Substitutions in a minibinder against a LemA family protein

The binder covered a largely helical surface of a LemA family protein from Verrucomicrobiota, where a strip of aliphatic and aromatic side chains runs between charged residues. The starting design was a helical minibinder of 94 residues, with its first helix lying along that strip. Every structure and outcome here came from a model's predictions, and nothing was measured in a laboratory.

Target sequence: MALLFLSLVINVGLAYQYVKLARMARQGASEILALNERVAAANRDRAVLQALALESIKYAATNREMLRAISPFFPTFQRLGINVNTNPPAGQRPNPSRP

Starting binder: SEEEEKDEEAMILLEFALPVFKVLKKHDPKLLSKMVKKIKEFHPELGKIFEVLIETGNVEEAEKLYVELLKKNGFSEKSIEKERKNFQEIAALL

Folding the sequences together gives this model.
């Protein structure tokens, strides 16, 4: 019961993007395109969160106001499985002495 | 927790984004504009809401767009009212 409602609630977030998919269907989009759009929509929400978290954390390294603003959200990111690793792409070779 | 899960990711995105945007609007508006454009690419309606908040400062218009978004996604009126008030509280931090 709760899991079915949970799935429905998640689908409401995806239905936000799904309304967009429905417009594409009226434009003659294929069944396969519609399925890909639903998967892409779910990935978009998570990608936006992760990109925003990463950029704000980078900015927080040099701005205390940003650090204060984002600090309450760190447990939320862990709960959602959002990767907020501080290894930037340019410096992704971590020092062996640090885990 | 059925009602908590139906809009959790969108609400978390809003709750997180607004304080971040407040800081960036003050300190690095070019980065803010870049982030909002990126969000619009992935999530046009949500990106529009953020754009209205940040670029025009029109909290009432952005709130209306958010409420319209929730209605289109079939949220109940009770849930919409809860989210509207949460939106107002977070936006007031801007």
């Amino acid at each position: 019961m709760a899991l079915l409602f949970l799935s429905l609630v998640i689908n409401v977030g995806l239905a936000y993007q799904y309304v967009k998919l429905a417009r594409m269907a009226r434009q003659g989009a294929s069944e396969i395109l519609a399925l890909n759009e639903r998967v892409a929509a779910a990935n978009r929400d998570r990608a936006v969160l992760q990109a925003l978290a990463l950029e704000s954390i980078k900015y927080a390294a040099t701005n205390r106001e940003m650090l204060r603003a984002i600090s309450p959200f760190f447990p939320t990111f862990q709960r959602l499985g959002i990767n907020v690793n501080t290894n930037p792409p340019a410096g992704q070779r971590p020092n062996p002495s640090r885990p | 927790s059925e009602e908590e899960e139906k809009d959790e990711e969108a609400m978390i995105l809003l709750e997180f984004a607004l304080p971040v945007f407040k800081v960036l609007k003050k300190h690095d508006p070019k980065l803010l504009s870049k982030m909002v454009k990126k969000i619009k690419e992935f999530h046009p309606e949500l990106g529009k809401i953020f754009e209205v908040l940040i670029e025009t400062g029109n909290v009432e218009e952005a709130e209306k767009l958010y409420v319209e978004l929730l209605k289109k996604n079939g949220f109940s009126e009770k849930s919409i009212e809860k989210e509207r008030k949460n939106f107002q509280e977070i936006a007031a931090l801007l």

Each variant was made from the best binder so far, the incumbent, and compared with it. All substitutions were in the binder.

The first variant was E9→F/I12→V, in helix 1, where E9 grazed target R46 and L49, and I12 rested on target T76 and L80. It was predicted to bind better and became the incumbent. The binder shifted, with F9 against target R46, L49, L80 and I82, and V12 adding target L49. Covering more nonpolar surface probably helped, though neither substitution was tested alone.

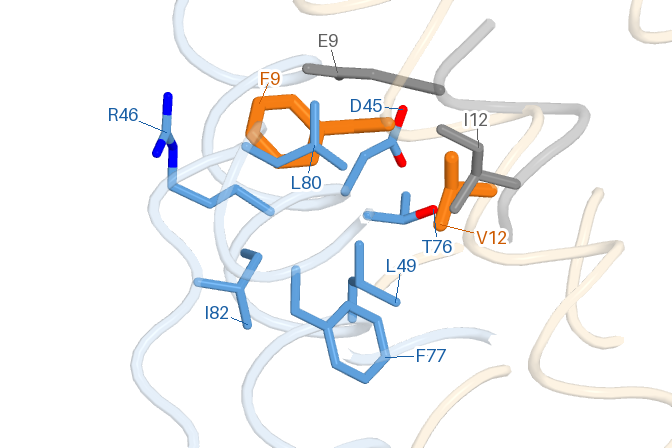
E9→F and I12→V near target R46, L49, T76 and L80, with old side chains in gray, new ones in orange and target residues in blue. Only one of the repeated predictions is pictured each time, with dashes for its possible hydrogen bonds; only those that persist from model to model count as bonds in the text.

F16→W/K26→R changed two more helix 1 residues. F16 sat among target L49, L52, A53, I70, F73 and F77, while K26 formed a salt bridge with target E65. Predicted affinity decreased sharply, and the incumbent stayed. The model could not place this binder reliably, so there were no contacts to interpret. Tryptophan may have been too large for the pocket.

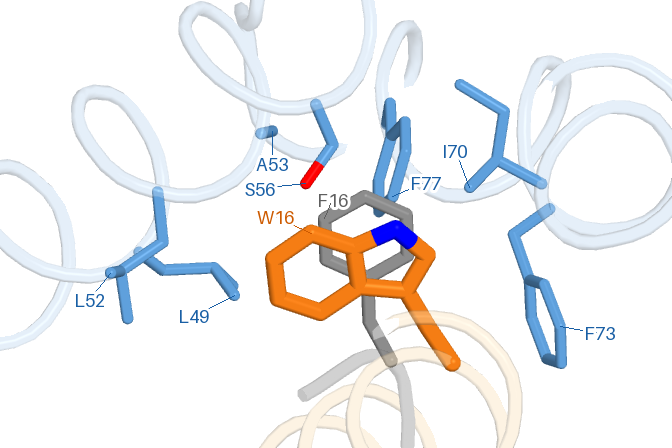
F16→W among target L52, A53, I70, F73 and F77.

F42→I replaced a helix 2 residue that made a backbone hydrogen bond to target R44. By the model, this variant was more likely to bind, and it was carried forward. I42 lay against target A47 and V48, and binder L46 also reached that valine. A compact, branched side chain seemed to suit this patch of small nonpolar residues better than a ring.

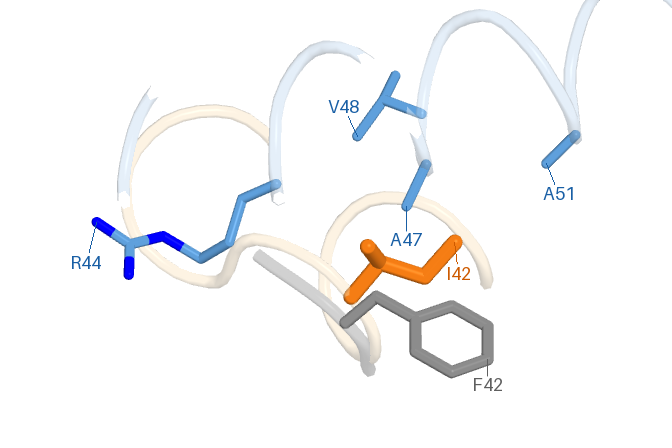
F42→I beside target R44, A47 and V48, with the old binder laid onto the new pose.

H27→I/I42→W altered that contact with target A47 and V48, along with a helix 1 histidine hydrogen-bonded to target E65. The pair was predicted to bind far worse and was dropped. I27 touched target Y59 and lost the bond, while W42 met target R44 and V48 but no longer A47. Either the missing polar contact or the added bulk could have been responsible.

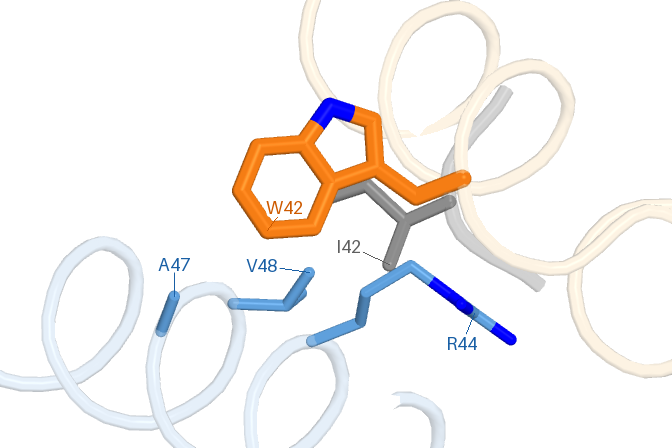
I42→W beside target R44, A47 and V48, with the old binder laid onto the new pose.

In V23→Y/H27→K, the helix 1 valine had touched target E65 and M66, next to the histidine's bond to target E65. Predicted affinity decreased, leaving the incumbent in place. Y23 hydrogen-bonded to target N63 and E65, but K27 hardly reached the target and binder K26 lost its salt bridge. The new bonds apparently did not make up for the old ones.

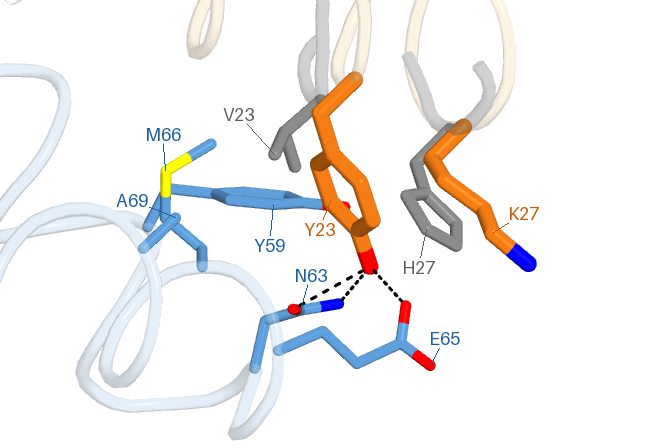
V23→Y and H27→K near target Y59, N63, E65 and M66.

H43→S/N73→S shortened a loop residue lying against target R44 and a helix 4 residue that only brushed target R38 and A41. Predicted affinity increased, and both serines were kept. S43 still touched target R44, while S73 hydrogen-bonded to that arginine and made a backbone-to-backbone bond with target R38. Binder L46 and L69 also met target R44, suggesting that smaller side chains let the binder close around it.

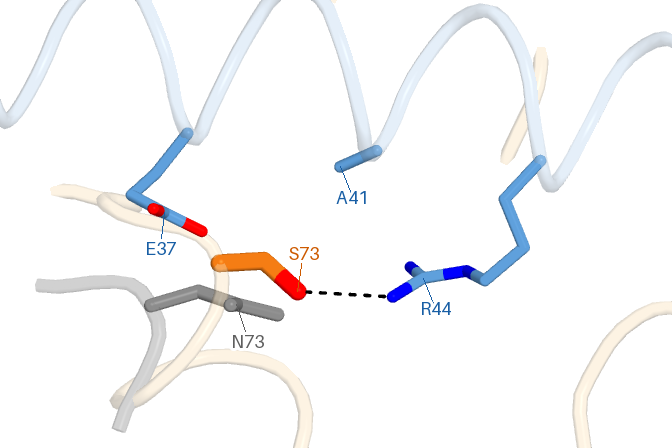
N73→S near target E37, A41 and R44.

F16→Y/L24→M revisited the residue in the target's hydrophobic pocket and changed a helix 1 leucine touching target Y59 and M66. The variant was predicted to bind about as well as the incumbent, which stayed. Y16 kept the pocket contacts and added a hydrogen bond to target S56, while M24 traded target Y59 for S56. The pocket seemed to tolerate a hydroxyl, without evident gain.

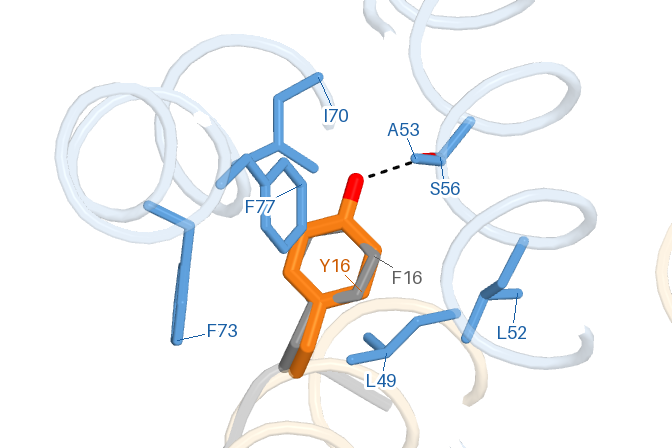
F16→Y among target L52, S56, I70, F73 and F77.

Before E8→D/F9→I, in helix 1, E8 formed a salt bridge with target R79 and touched target L80, while F9 met target R46 and L80. The model rated the variant more likely to bind, making it the incumbent. D8 had no stable contact, and I9 lay against target D45 and R46. Isoleucine may have fitted more easily, but the contacts, which also lost a bridge from binder D7 to target R38, did not explain the gain.

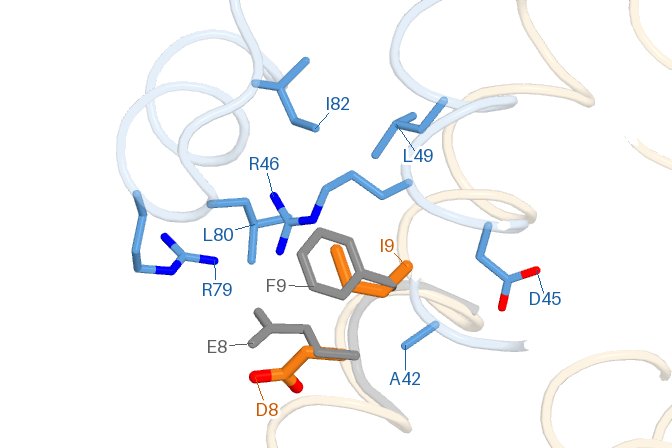
E8→D and F9→I near target D45, R46, R79 and L80.

E15→K/L69→Y changed a helix 1 residue resting on target F73 and a helix 4 leucine against target R44. This variant was predicted to bind worse and was set aside. K15 kept its contact, and Y69 hydrogen-bonded to target D45, but binder positions 46, 69 and 73 all lost their hold on target R44. That disruption was a plausible cause, although the charge reversal could also have mattered.

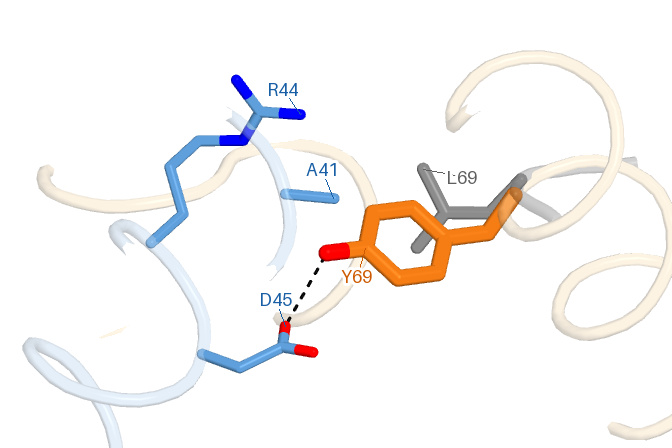
L69→Y near target A41, R44 and D45.

A10→M/H27→N replaced a helix 1 alanine at the edge of target D45 and the histidine bonded to target E65. Binding became less likely, by the model, and neither substitution was kept. M10 settled against target D45, and N27 preserved the hydrogen bond, so the contacts offered no clear explanation.

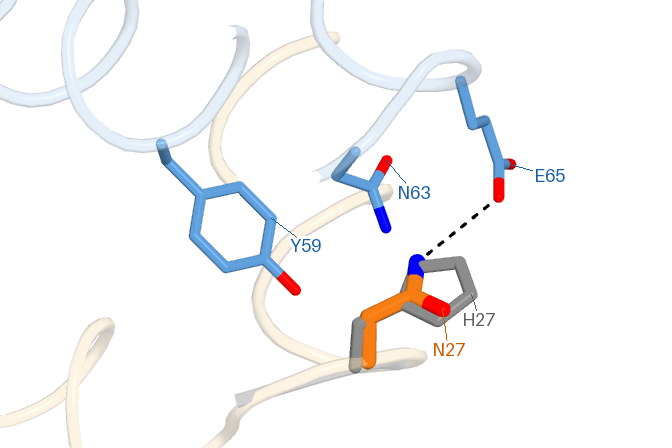
H27→N near target Y59, N63 and E65.

D8→E/I54→V involved residues in helices 1 and 3, neither in regular contact with the target. Predicted affinity decreased, so the incumbent remained. E8 regained its salt bridge with target R79, and V54 stayed clear of the interface. Both comparisons at position 8 thus favored the design with aspartate, suggesting that the bridge was worth little, though V54 might have affected the binder's own fold.

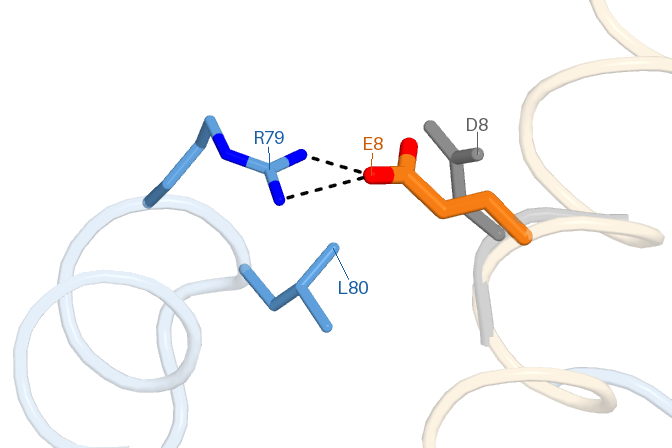
D8→E near target R79 and L80.

L24→F put a ring in place of the leucine touching target Y59 and M66. Predicted affinity was essentially unchanged, and leucine was retained. F24 met the same two residues. Together with the earlier methionine, this suggested a site tolerant of different hydrophobic shapes.

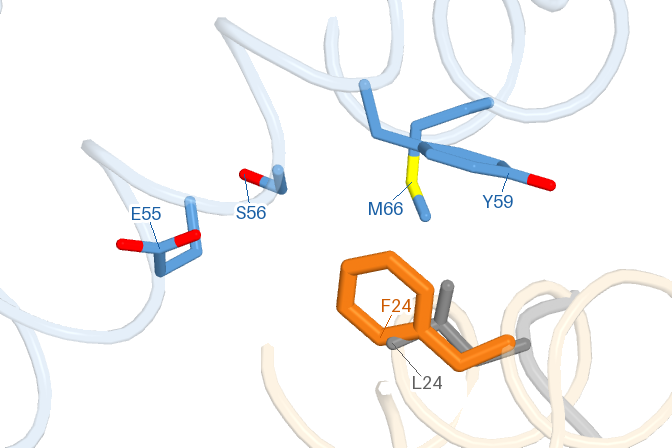
L24→F near target S56, Y59 and M66.

H27→L/F75→D exchanged the histidine bonded to target E65 and a loop phenylalanine lying against target R38. The result was predicted to bind worse and was discarded. L27 touched target E65 without a hydrogen bond, and D75 formed a salt bridge with target R38. Binder S43, L46 and L69 all lost contact with target R44, and these losses may have outweighed the new charge pairs here and elsewhere.

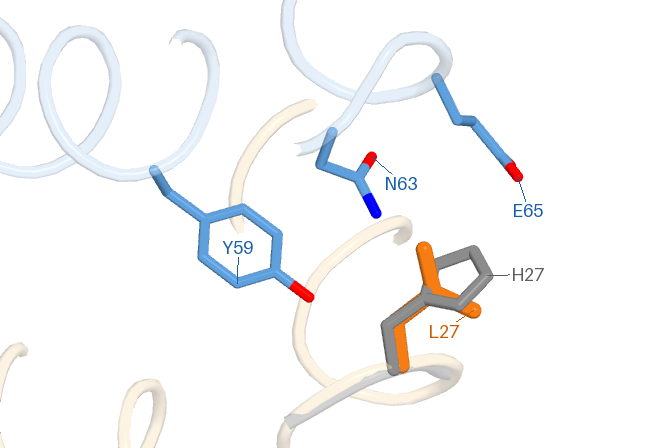
H27→L near target Y59, N63 and E65.

L31→R/L46→W changed a helix 2 leucine against target Y59 and a helix 3 leucine against target R44 and V48. By the model, binding was about as likely as before, and the incumbent stood. R31 still met target Y59, while W46 kept target V48 and hydrogen-bonded to target D45, perhaps offsetting its lost contact with the arginine.

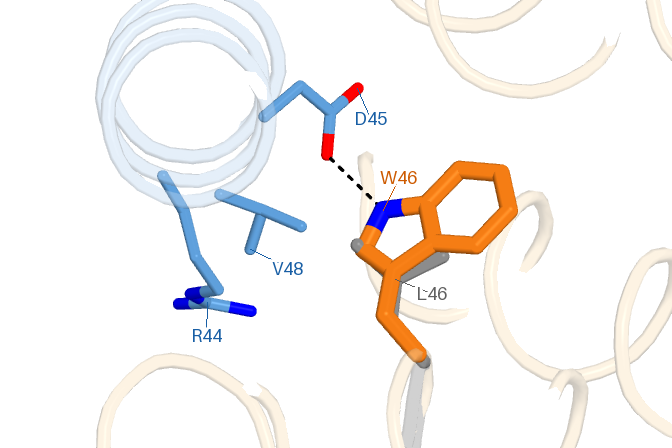
L46→W near target R44, D45 and V48.

L69→I changed only the branching of a side chain touching target R44. Predicted affinity decreased, and leucine stayed. I69 made no lasting contact, and both binder L46 and S73 lost their interactions with target R44. This single substitution suggested that leucine's shape supported the whole cluster around the arginine, consistent with the earlier tyrosine variant.

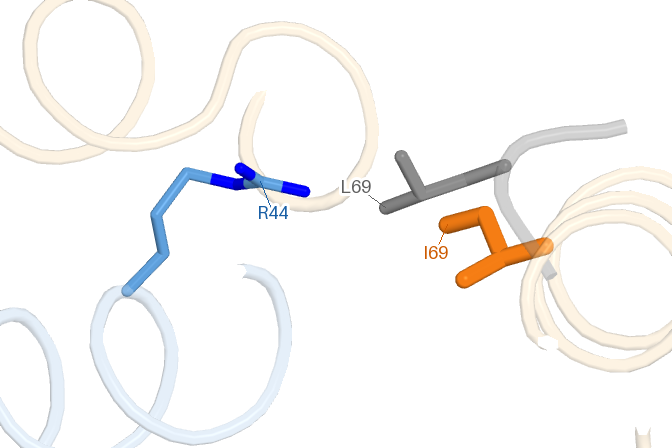
L69→I beside target R44.

V23→Y/I42→H replaced the valine against target E65 and M66 and the isoleucine against target A47 and V48. The model found this variant far less likely to bind, and it was dropped. Y23 again bonded to target N63 and E65, while binder K26 and H27 lost their bonds to that glutamate. H42 kept only target V48. Tyrosine probably displaced useful polar contacts and histidine probably suited the nonpolar patch poorly, but their shares could not be separated.

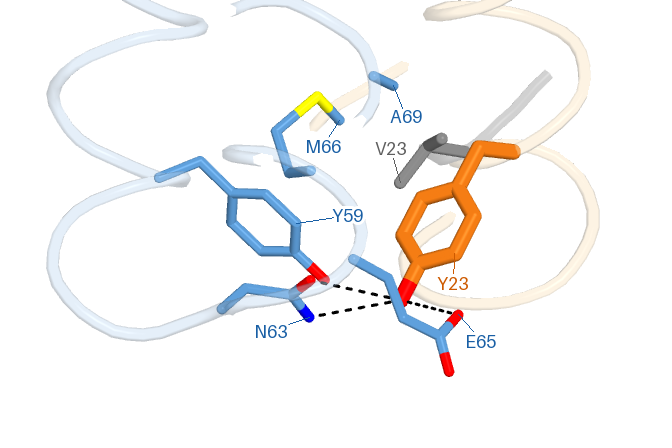
V23→Y near target Y59, N63, E65 and M66.

The best design overall came from the E8→D/F9→I variant and differed from the start by E8→D/E9→I/I12→V/F42→I/H43→S/N73→S. It was predicted to bind far better than the starting binder, with a confidently modelled interface.

Final binder: SEEEEKDDIAMVLLEFALPVFKVLKKHDPKLLSKMVKKIKEISPELGKIFEVLIETGNVEEAEKLYVELLKKSGFSEKSIEKERKNFQEIAALL

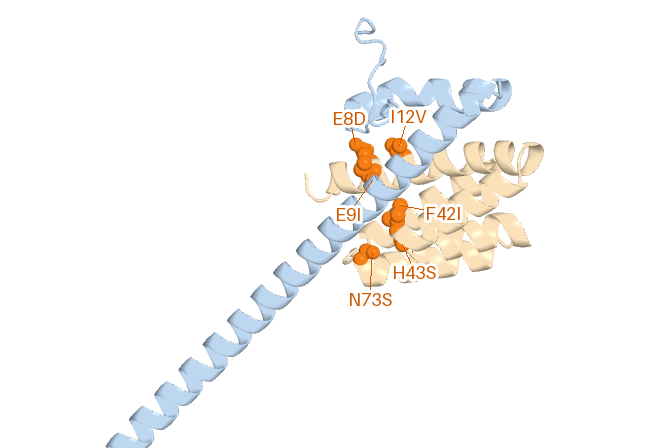
The whole final complex, with the target in pale blue, the binder in pale orange and side chains that differ from the start as orange spheres.

Against this target, the predictions favored a hydrophobic face on helix 1, with I9, V12, L13 and V20 flanking F16 in the pocket around target L52, I70, F73 and F77. Variants with tyrosine at binder position 16, or other side chains at 24, 31 and 46, held level, whereas the one with W16 fell sharply. Target A47 and V48 were best served by compact, aliphatic I42. Around target R44, the model preferred L69 together with small serines at 43 and 73. Near target E65, it favored a small V23 beside K26 and H27. Every replacement of that histidine fared worse, though always alongside another substitution. The predictions argued against rings at binder positions 23 and 42, against reshaping L69, and against adding salt bridges or hydrogen bonds at the expense of the existing contacts with target R44 and E65.